# A nanobody interface on an MGMT family protein

The binder covers one face of a helix, and the loops beside it, on an MGMT family protein from Neisseriales. This surface mixes exposed aliphatic side chains with charged ones, most of them acidic.

Target: MVSAATIKEAVYLVVAAIPSGHVMTYGDIAAMAGWPGRARMVGQLLGSLPEDTQLPWWRVVNAGRTISRRGLTGHDDLQRLILVEEGVTFETNHKIPLRYFYRPASVG

Starting nanobody: QVQLVESGGGLVQPGGSLRLSCAASGFTDDEFIMGWYRQAPGKQRELVARFVHHIYRKYADSVKGRFTISGDNAKNTVYLQMNSLKPEDTAVYYCNAQEYDEDSGTLTPDYWGQGTQVTVSS

Folding the sequences together gives this model.
């Protein structure tokens, strides 16, 4: 089986490639990293990132097109602020419009 | 009333350093973004750096590796450490702030400080 370090590296590469002003779901990241169906694993890996990480974890959102709840600390407030700084406009229902979702180039 | 007060500008030789400060007051909540812009004579105001807590920093390409933005949440203050200063860094530096606006789903119009002059010359 592939080691935890190999899985982590693959997920980090996918996240690092998300352009500013765009987002992907946990599930899309898992599938693109080679582990379809493993969205929870992606969430666990991103949740363990150090506070000073340079990885753009704020560009990862849930399948409902909303930011994930991180408790009462206001991390979802910070994630929202960073996304709007990058040019995302939230709908009043707190969803992110589909136009901001990153789709790596489709094969022709 | 939102107020932004800059300090720390001055005259410095090429290769020198300066640290700018901006103290914010009058915000009604803590959901805001701060940053620095600059305007040289005859040029448009341009982004220098933006800061969202200690997590997110954005820099203009011309200052990457030389300038560092940081903040002190307890004082509602943002700093710009400017190292390896060059004559082309000469400008008025403006503190900027914006709040998240739930009605628009994006940031409010800008709040601006009065500006502080930075001059880099031999």
């Amino acid at each position: 089986m592939v080691s935890a370090a190999t899985i982590k590296e693959a997920v980090y590469l996918v996240v690092a490639a998300i352009p500013s002003g765009h987002v992907m779901t946990y599930g899309d990241i898992a599938a693109m990293a080679g582990w379809p169906g493993r969205a929870r694993m992606v969430g666990q890996l991103l949740g363990s990132l150090p506070e000073d990480t340079q990885l753009p974890w704020w560009r990862v959102v849930n399948a409902g097109r909303t930011i994930s709840r991180r408790g009462l600390t206001g991390h979802d407030d910070l994630q929202r602020l960073i996304l709007v700084e990058e040019g995302v406009t939230f709908e009043t229902n707190h969803k992110i419009p589909l136009r901001y979702f990153y789709r790596p180039a489709s094969v022709g | 009333q939102v107020q932004l007060v800059e300090s720390g500008g001055g005259l410095v030789q090429p290769g020198g350093s300066l640290r700018l400060s901006c103290a914010a007051s009058g915000f009604t909540d803590d959901e805001f973004i701060m940053g620095w812009y600059r305007q040289a004579p005859g040029k448009q105001r341009e982004l220098v750096a933006r800061f969202v807590h200690h997590i997110y920093r954005k820099y203009a390409d011309s200052v990457k590796g030389r300038f560092t933005i940081s903040g002190d949440n307890a004082k509602n203050t943002v700093y710009l450490q400017m190292n390896s200063l060059k004559p082309e860094d000469t400008a008025v530096y403006y503190c900027n702030a914006q709040e998240y606006d739930e009605d628009s789903g994006t940031l409010t119009p800008d709040y601006w400080g009065q500006g502080t002059q930075v001059t880099v010359s031999s």

Every structure and outcome here is a computed view of the interface, not a laboratory measurement. Numbering is sequential along each chain, with no antibody scheme applied. Each step edits the parent sequence, the best design so far, and only predicted gains are carried forward.

## The CDR3 and CDR1 edges

In step 1, should G become Y at position 105, recognition of the target is predicted to deteriorate. This CDR3 glycine forms a backbone-to-backbone hydrogen bond with target F90. The variant cannot be placed reliably, perhaps because the ring obstructs that close approach.

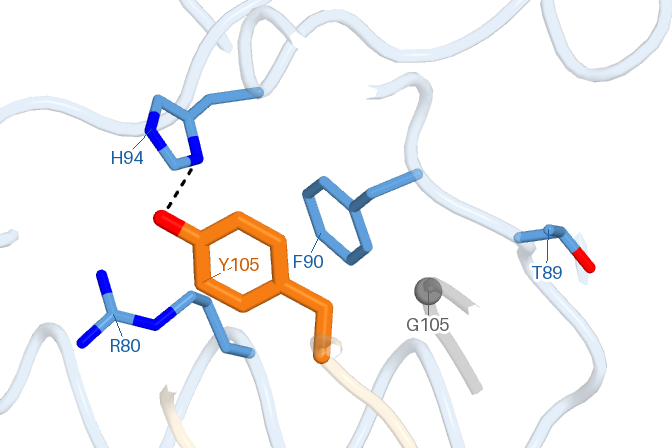
G to Y at position 105, with the old residue gray, the new one orange, and target R80, T89, F90 and H94 blue. Only one of the repeated predictions is pictured each time, with dashes for its possible hydrogen bonds; the text follows the consensus of the predictions, so the two can differ.

Step 2 pairs E to R at position 31 with D to N at position 103, and the predicted binding call is a gain. Binder residue 31 trades repulsion from target D77 for repulsion from target R80, its former salt-bridge partner. Binder residue 103 only grazes target T92 in either form. Both edits remove negative charge, which may suit this acidic surface, but neither can be credited alone. Both are kept.

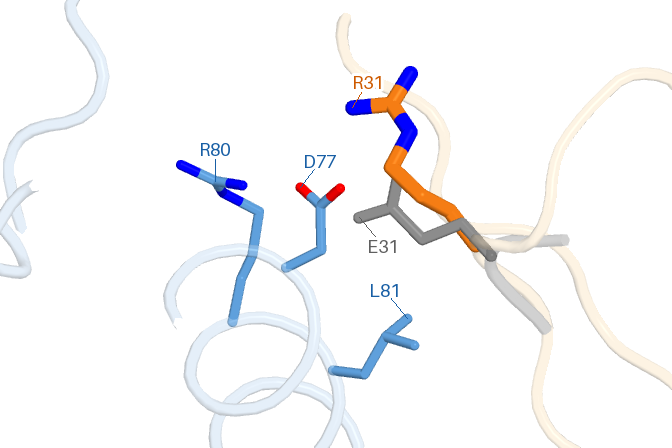
E to R at position 31, with target D77, R80 and L81.

With the parent sequence as baseline, step 3, F to Y at position 32, raises predicted affinity and is kept. Either ring only brushes target L81, so direct contact does not explain the gain. Elsewhere, binder K58 gains a salt bridge with target E85, and binder V52 settles against target L81.

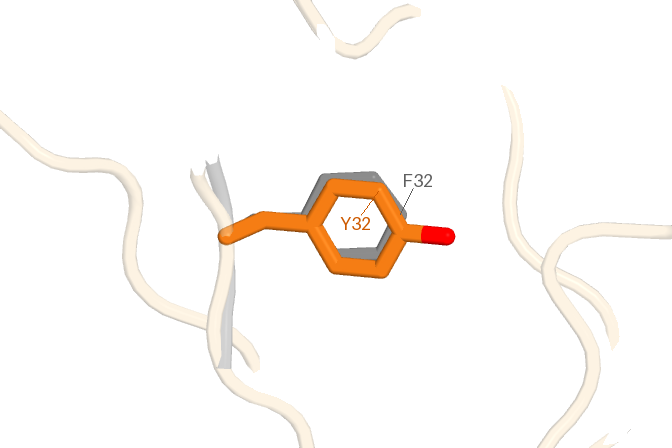
F to Y at position 32, with no target residue close enough to draw.

## The helix face

Step 4 combines R to L at position 31 with Y to F at position 100, and modelled affinity decreases sharply. Binder L31 lies against target D77 and L78, while binder F100 adds target L81 to its neighbours. The salt bridge from binder K58 and the backbone bond from binder G105 both disappear. This step alone cannot apportion the loss.

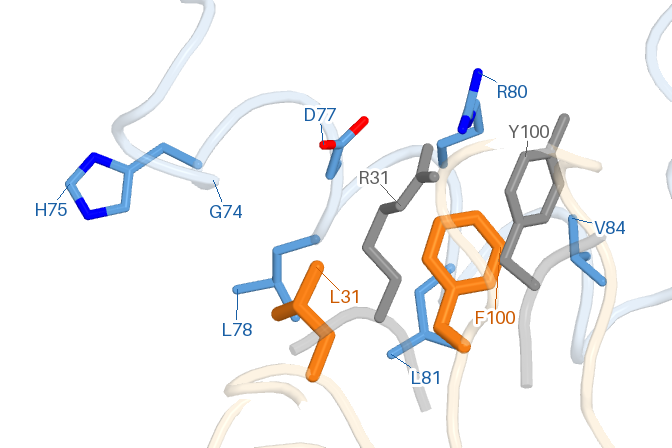
R to L at position 31 and Y to F at position 100, with target residues including D77, L78, R80, L81 and V84.

In step 5, the variant with L to I at position 107 is predicted to be a far worse binder than the parent sequence. The leucine rests on target V84, whereas the variant has no dependable placement. The two side chains are isomers, so shape probably matters here beyond hydrophobicity.

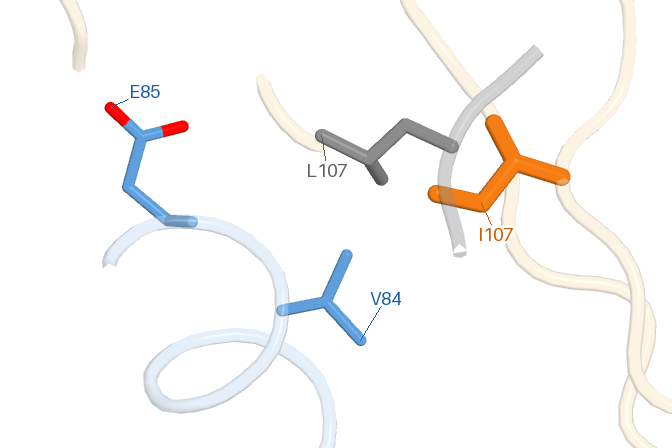
L to I at position 107, with target V84 and E85.

Should R to E at position 50 and S to D at position 104 be made together, as in step 6, predicted recognition deteriorates severely. Binder R50 forms a salt bridge with target E85, while binder S104 scarcely reaches the target. The variant's placement is uncertain. Reversing the charge opposite E85 is a plausible cause, though the edits are not separated.

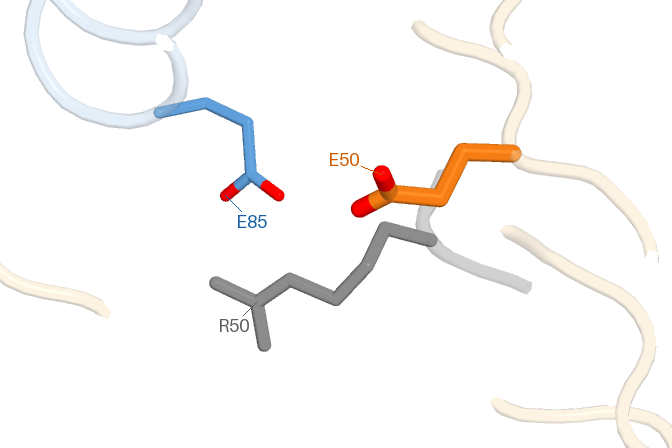
R to E at position 50, with target E85.

## CDR3 and the surface around target F90

The computed binding call for step 7, G to R at position 105, is essentially no change, so glycine stays. The arginine lies along target F90, E91 and T92 and hydrogen-bonds to the backbone of the first two. Contacts lost between CDR2 and target E85 may offset these additions.

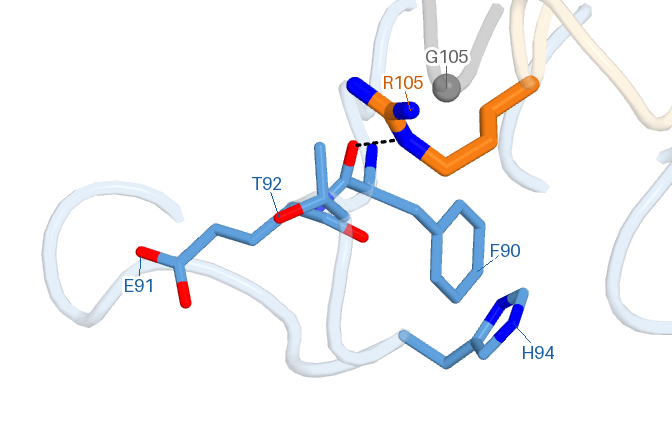
G to R at position 105, with target F90, E91, T92 and H94.

Against the parent sequence, step 8, I to F at position 55 with G to Y at position 105, lowers predicted affinity. Binder residue 55 leaves target I82 for W57, H75 and L78. Binder Y105 hydrogen-bonds to target T92 and H94, but the backbone bond to target F90 and the salt bridge from binder K58 are lost. Neither edit's share is isolated.

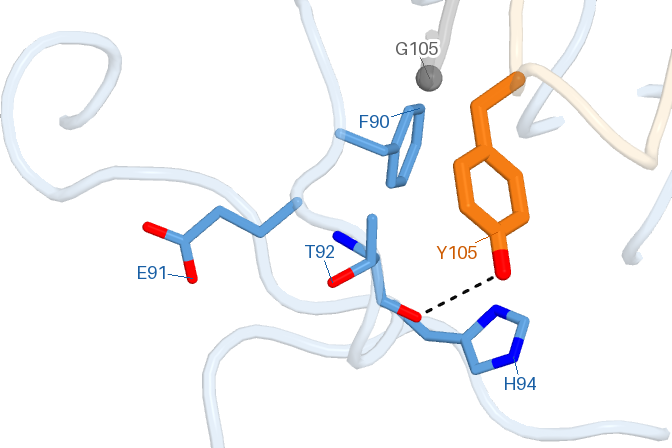
G to Y at position 105, with target F90, E91, T92 and H94.

Following S to W at position 104 in step 9, expected affinity decreases. Both side chains merely skim target T89 and F90, so the large ring adds no real packing. The contacts leave the loss unexplained.

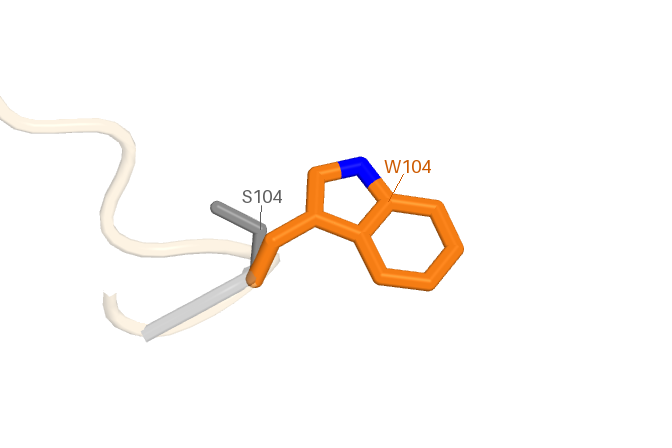
S to W at position 104, with no target residue close enough to draw.

In step 10, Y to F at position 100 alone gives a worse predicted binder than the parent sequence. Without its hydroxyl, the ring keeps target R80 but exchanges V84 for L81, and CDR2 loses contacts with target E85. The larger loss in step 4 suggests that leucine at position 31 does additional harm there.

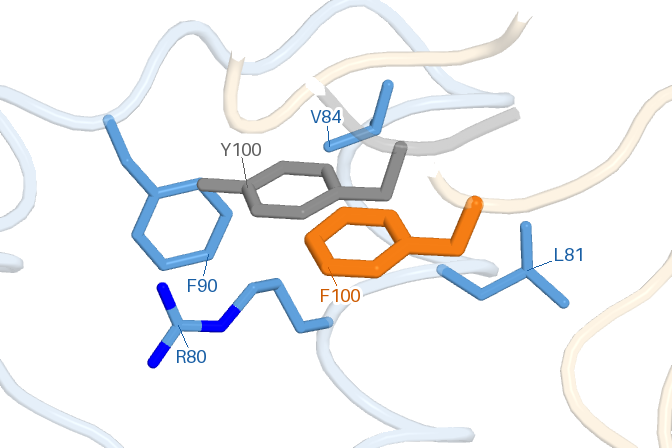
Y to F at position 100, with target R80, L81, V84 and F90.

## CDR2 and the periphery

In step 11, should I become T at position 55, recognition is predicted to improve, and the edit is kept. The isoleucine sits against target I82, whereas threonine only grazes target E51. Binder K58 gains packing on target E85 as binder Y56 loses it. A small polar residue may suit this rim, although the contacts give no clear reason.

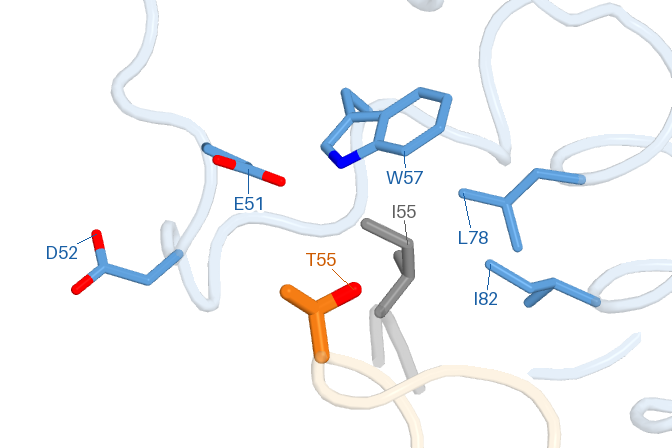
I to T at position 55, with target E51, D52, W57, L78 and I82.

The predicted binding call for step 12, R to Y at position 50, is a large loss. Tyrosine cannot replace the salt bridge to target E85, and no reliable bound arrangement emerges. Together with step 6, this suggests that the arginine's positive charge anchors the interface.

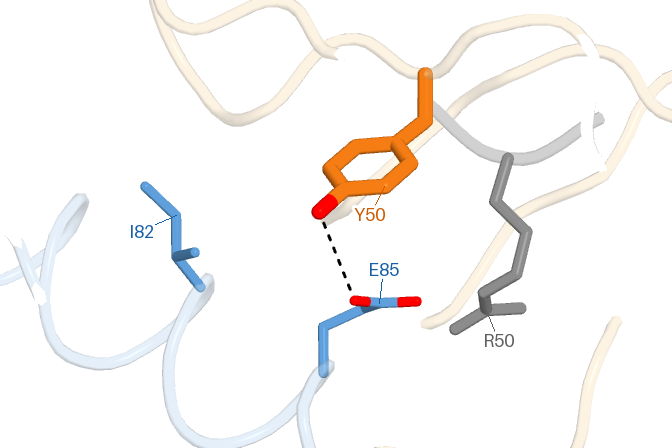
R to Y at position 50, with target I82 and E85.

Relative to the parent sequence, step 13, Y to E at position 32, greatly lowers modelled affinity. Contact with target L81 stays marginal and does not explain this. The aromatic ring may support the shape of CDR1, or added negative charge may be unwelcome near an acidic surface.

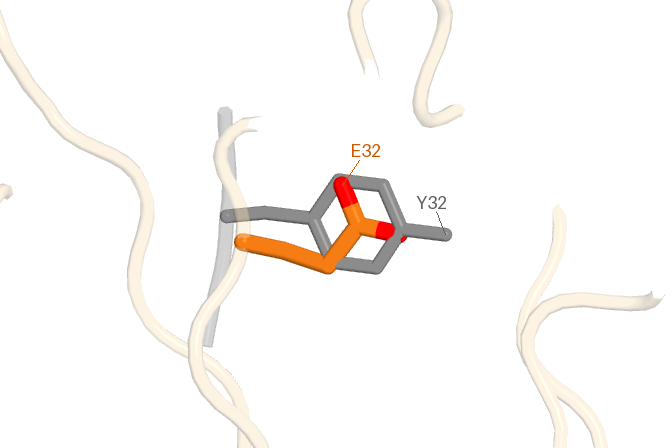
Y to E at position 32, with no target residue close enough to draw.

After S to K at position 104 in step 14, predicted affinity is roughly maintained, and serine stays. Lysine, like serine, hardly meets target T89 and F90. This position seems to accept these polar side chains more readily than tryptophan.

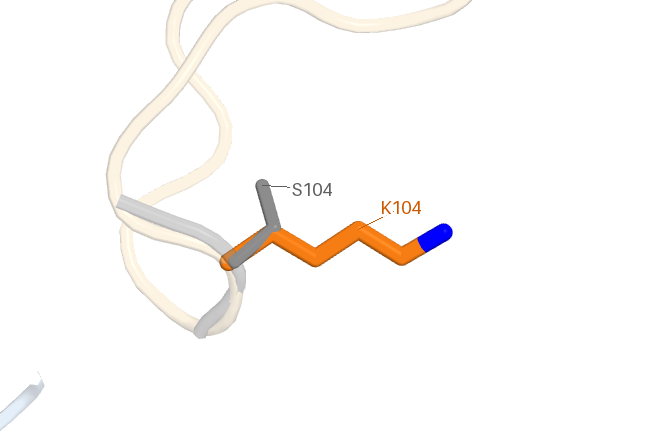
S to K at position 104, with no target residue close enough to draw.

In step 15, the variant with H to D at position 53 is a worse predicted binder than the parent sequence. Both residues lean on target L78, but a carboxylate is probably a poorer partner for leucine than a ring is. Binder K58 also loses its packing against target E85.

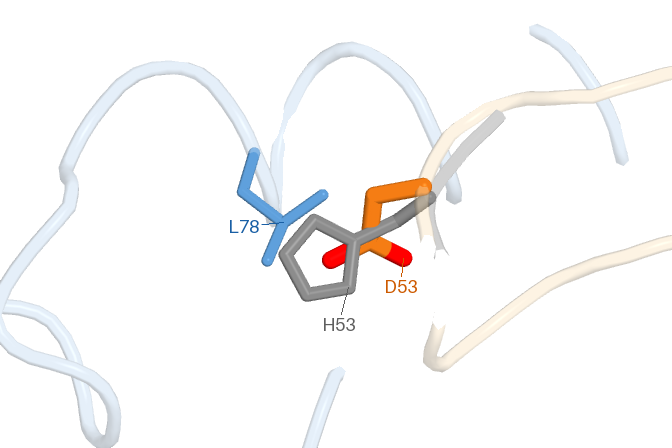
H to D at position 53, with target L78.

## The CDR3 tip and its flank

Should G become V at position 105, as in step 16, predicted recognition deteriorates sharply. Valine touches target R80, F90 and H94 but loses the hydrogen bond to the F90 backbone. Glycine and arginine both bond to that backbone, while valine and the tyrosine of step 8 do not, so this bond may matter more than added packing.

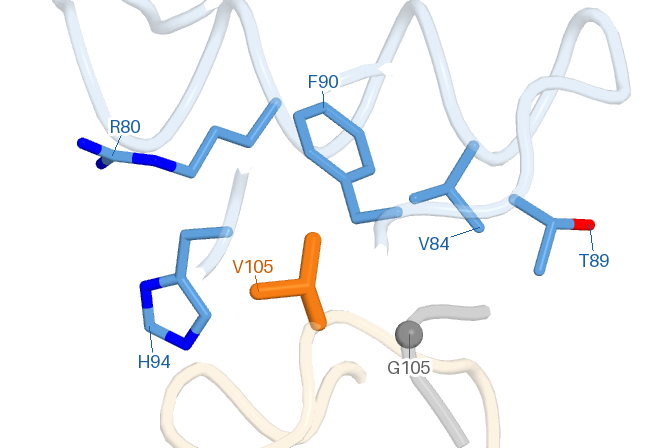
G to V at position 105, with target R80, V84, T89, F90 and H94.

The computed binding call for step 17, Y to W at position 100, is a large loss. Tyrosine fits against target R80 and V84, while the variant cannot be placed with confidence. Since phenylalanine also falls short, both the size and the hydroxyl of tyrosine may count.

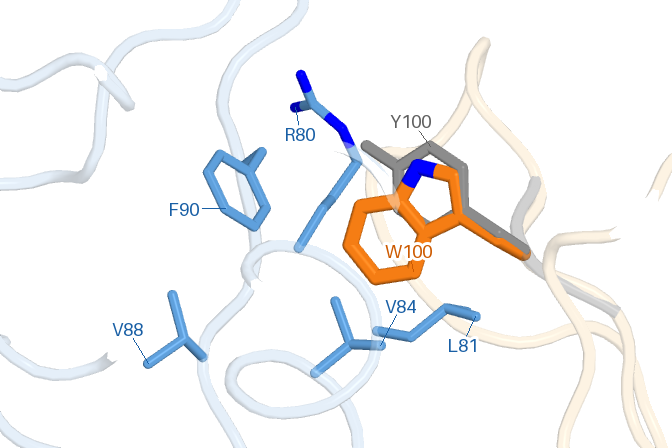
Y to W at position 100, laid onto the earlier design's pose, with target R80, L81, V84, V88 and F90.

Step 18, N to S at position 103, keeps predicted affinity near that of the parent sequence, and asparagine stays. Either small polar residue makes only glancing contact with target T92, which probably leaves little to gain or lose.

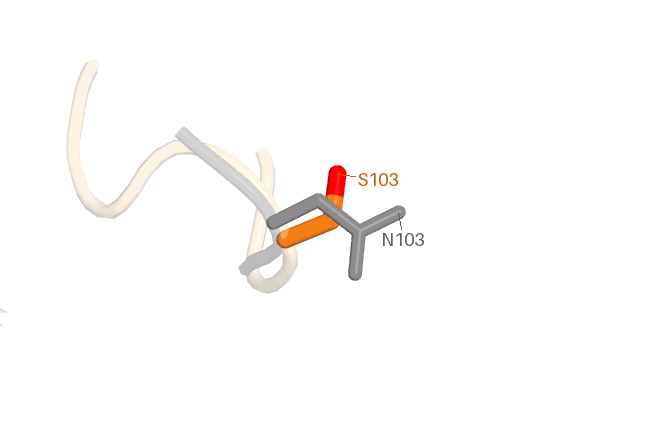
N to S at position 103, with no target residue close enough to draw.

## The whole interface

The best design carries E to R at position 31, F to Y at position 32, I to T at position 55 and D to N at position 103. It is predicted to bind far better than the starting nanobody, and its interface is modelled with confidence.

Final nanobody: QVQLVESGGGLVQPGGSLRLSCAASGFTDDRYIMGWYRQAPGKQRELVARFVHHTYRKYADSVKGRFTISGDNAKNTVYLQMNSLKPEDTAVYYCNAQEYDENSGTLTPDYWGQGTQVTVSS

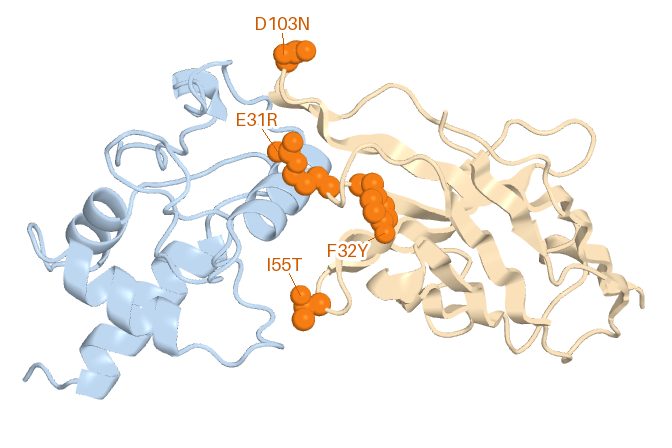
The final complex, with the target pale blue, the binder pale orange and side chains that differ from the start as orange spheres.

The predictions favor a binder that meets target E85 with positive charge, supplied by R50 and supported by K58. They favor closely fitted packing along the helix, with binder Y100 and L107 over target V84, and histidine rather than aspartate at position 53 against target L78. Binder I33, V52 and Y56 cover target L81 and I82, though no edit tests them. At binder position 105, they favor a hydrogen bond to the target F90 backbone, which glycine provides and arginine can also make.

At the binder's rim, the predictions favor tyrosine at 32, threonine at 55, and the joint replacement of the acids at 31 and 103, while 103 and 104 tolerate some polar variation. They argue against new acids at 32 or 53, tryptophan at 104, valine or tyrosine at 105, losing the arginine at 50, and even conservative replacements at 100 and 107.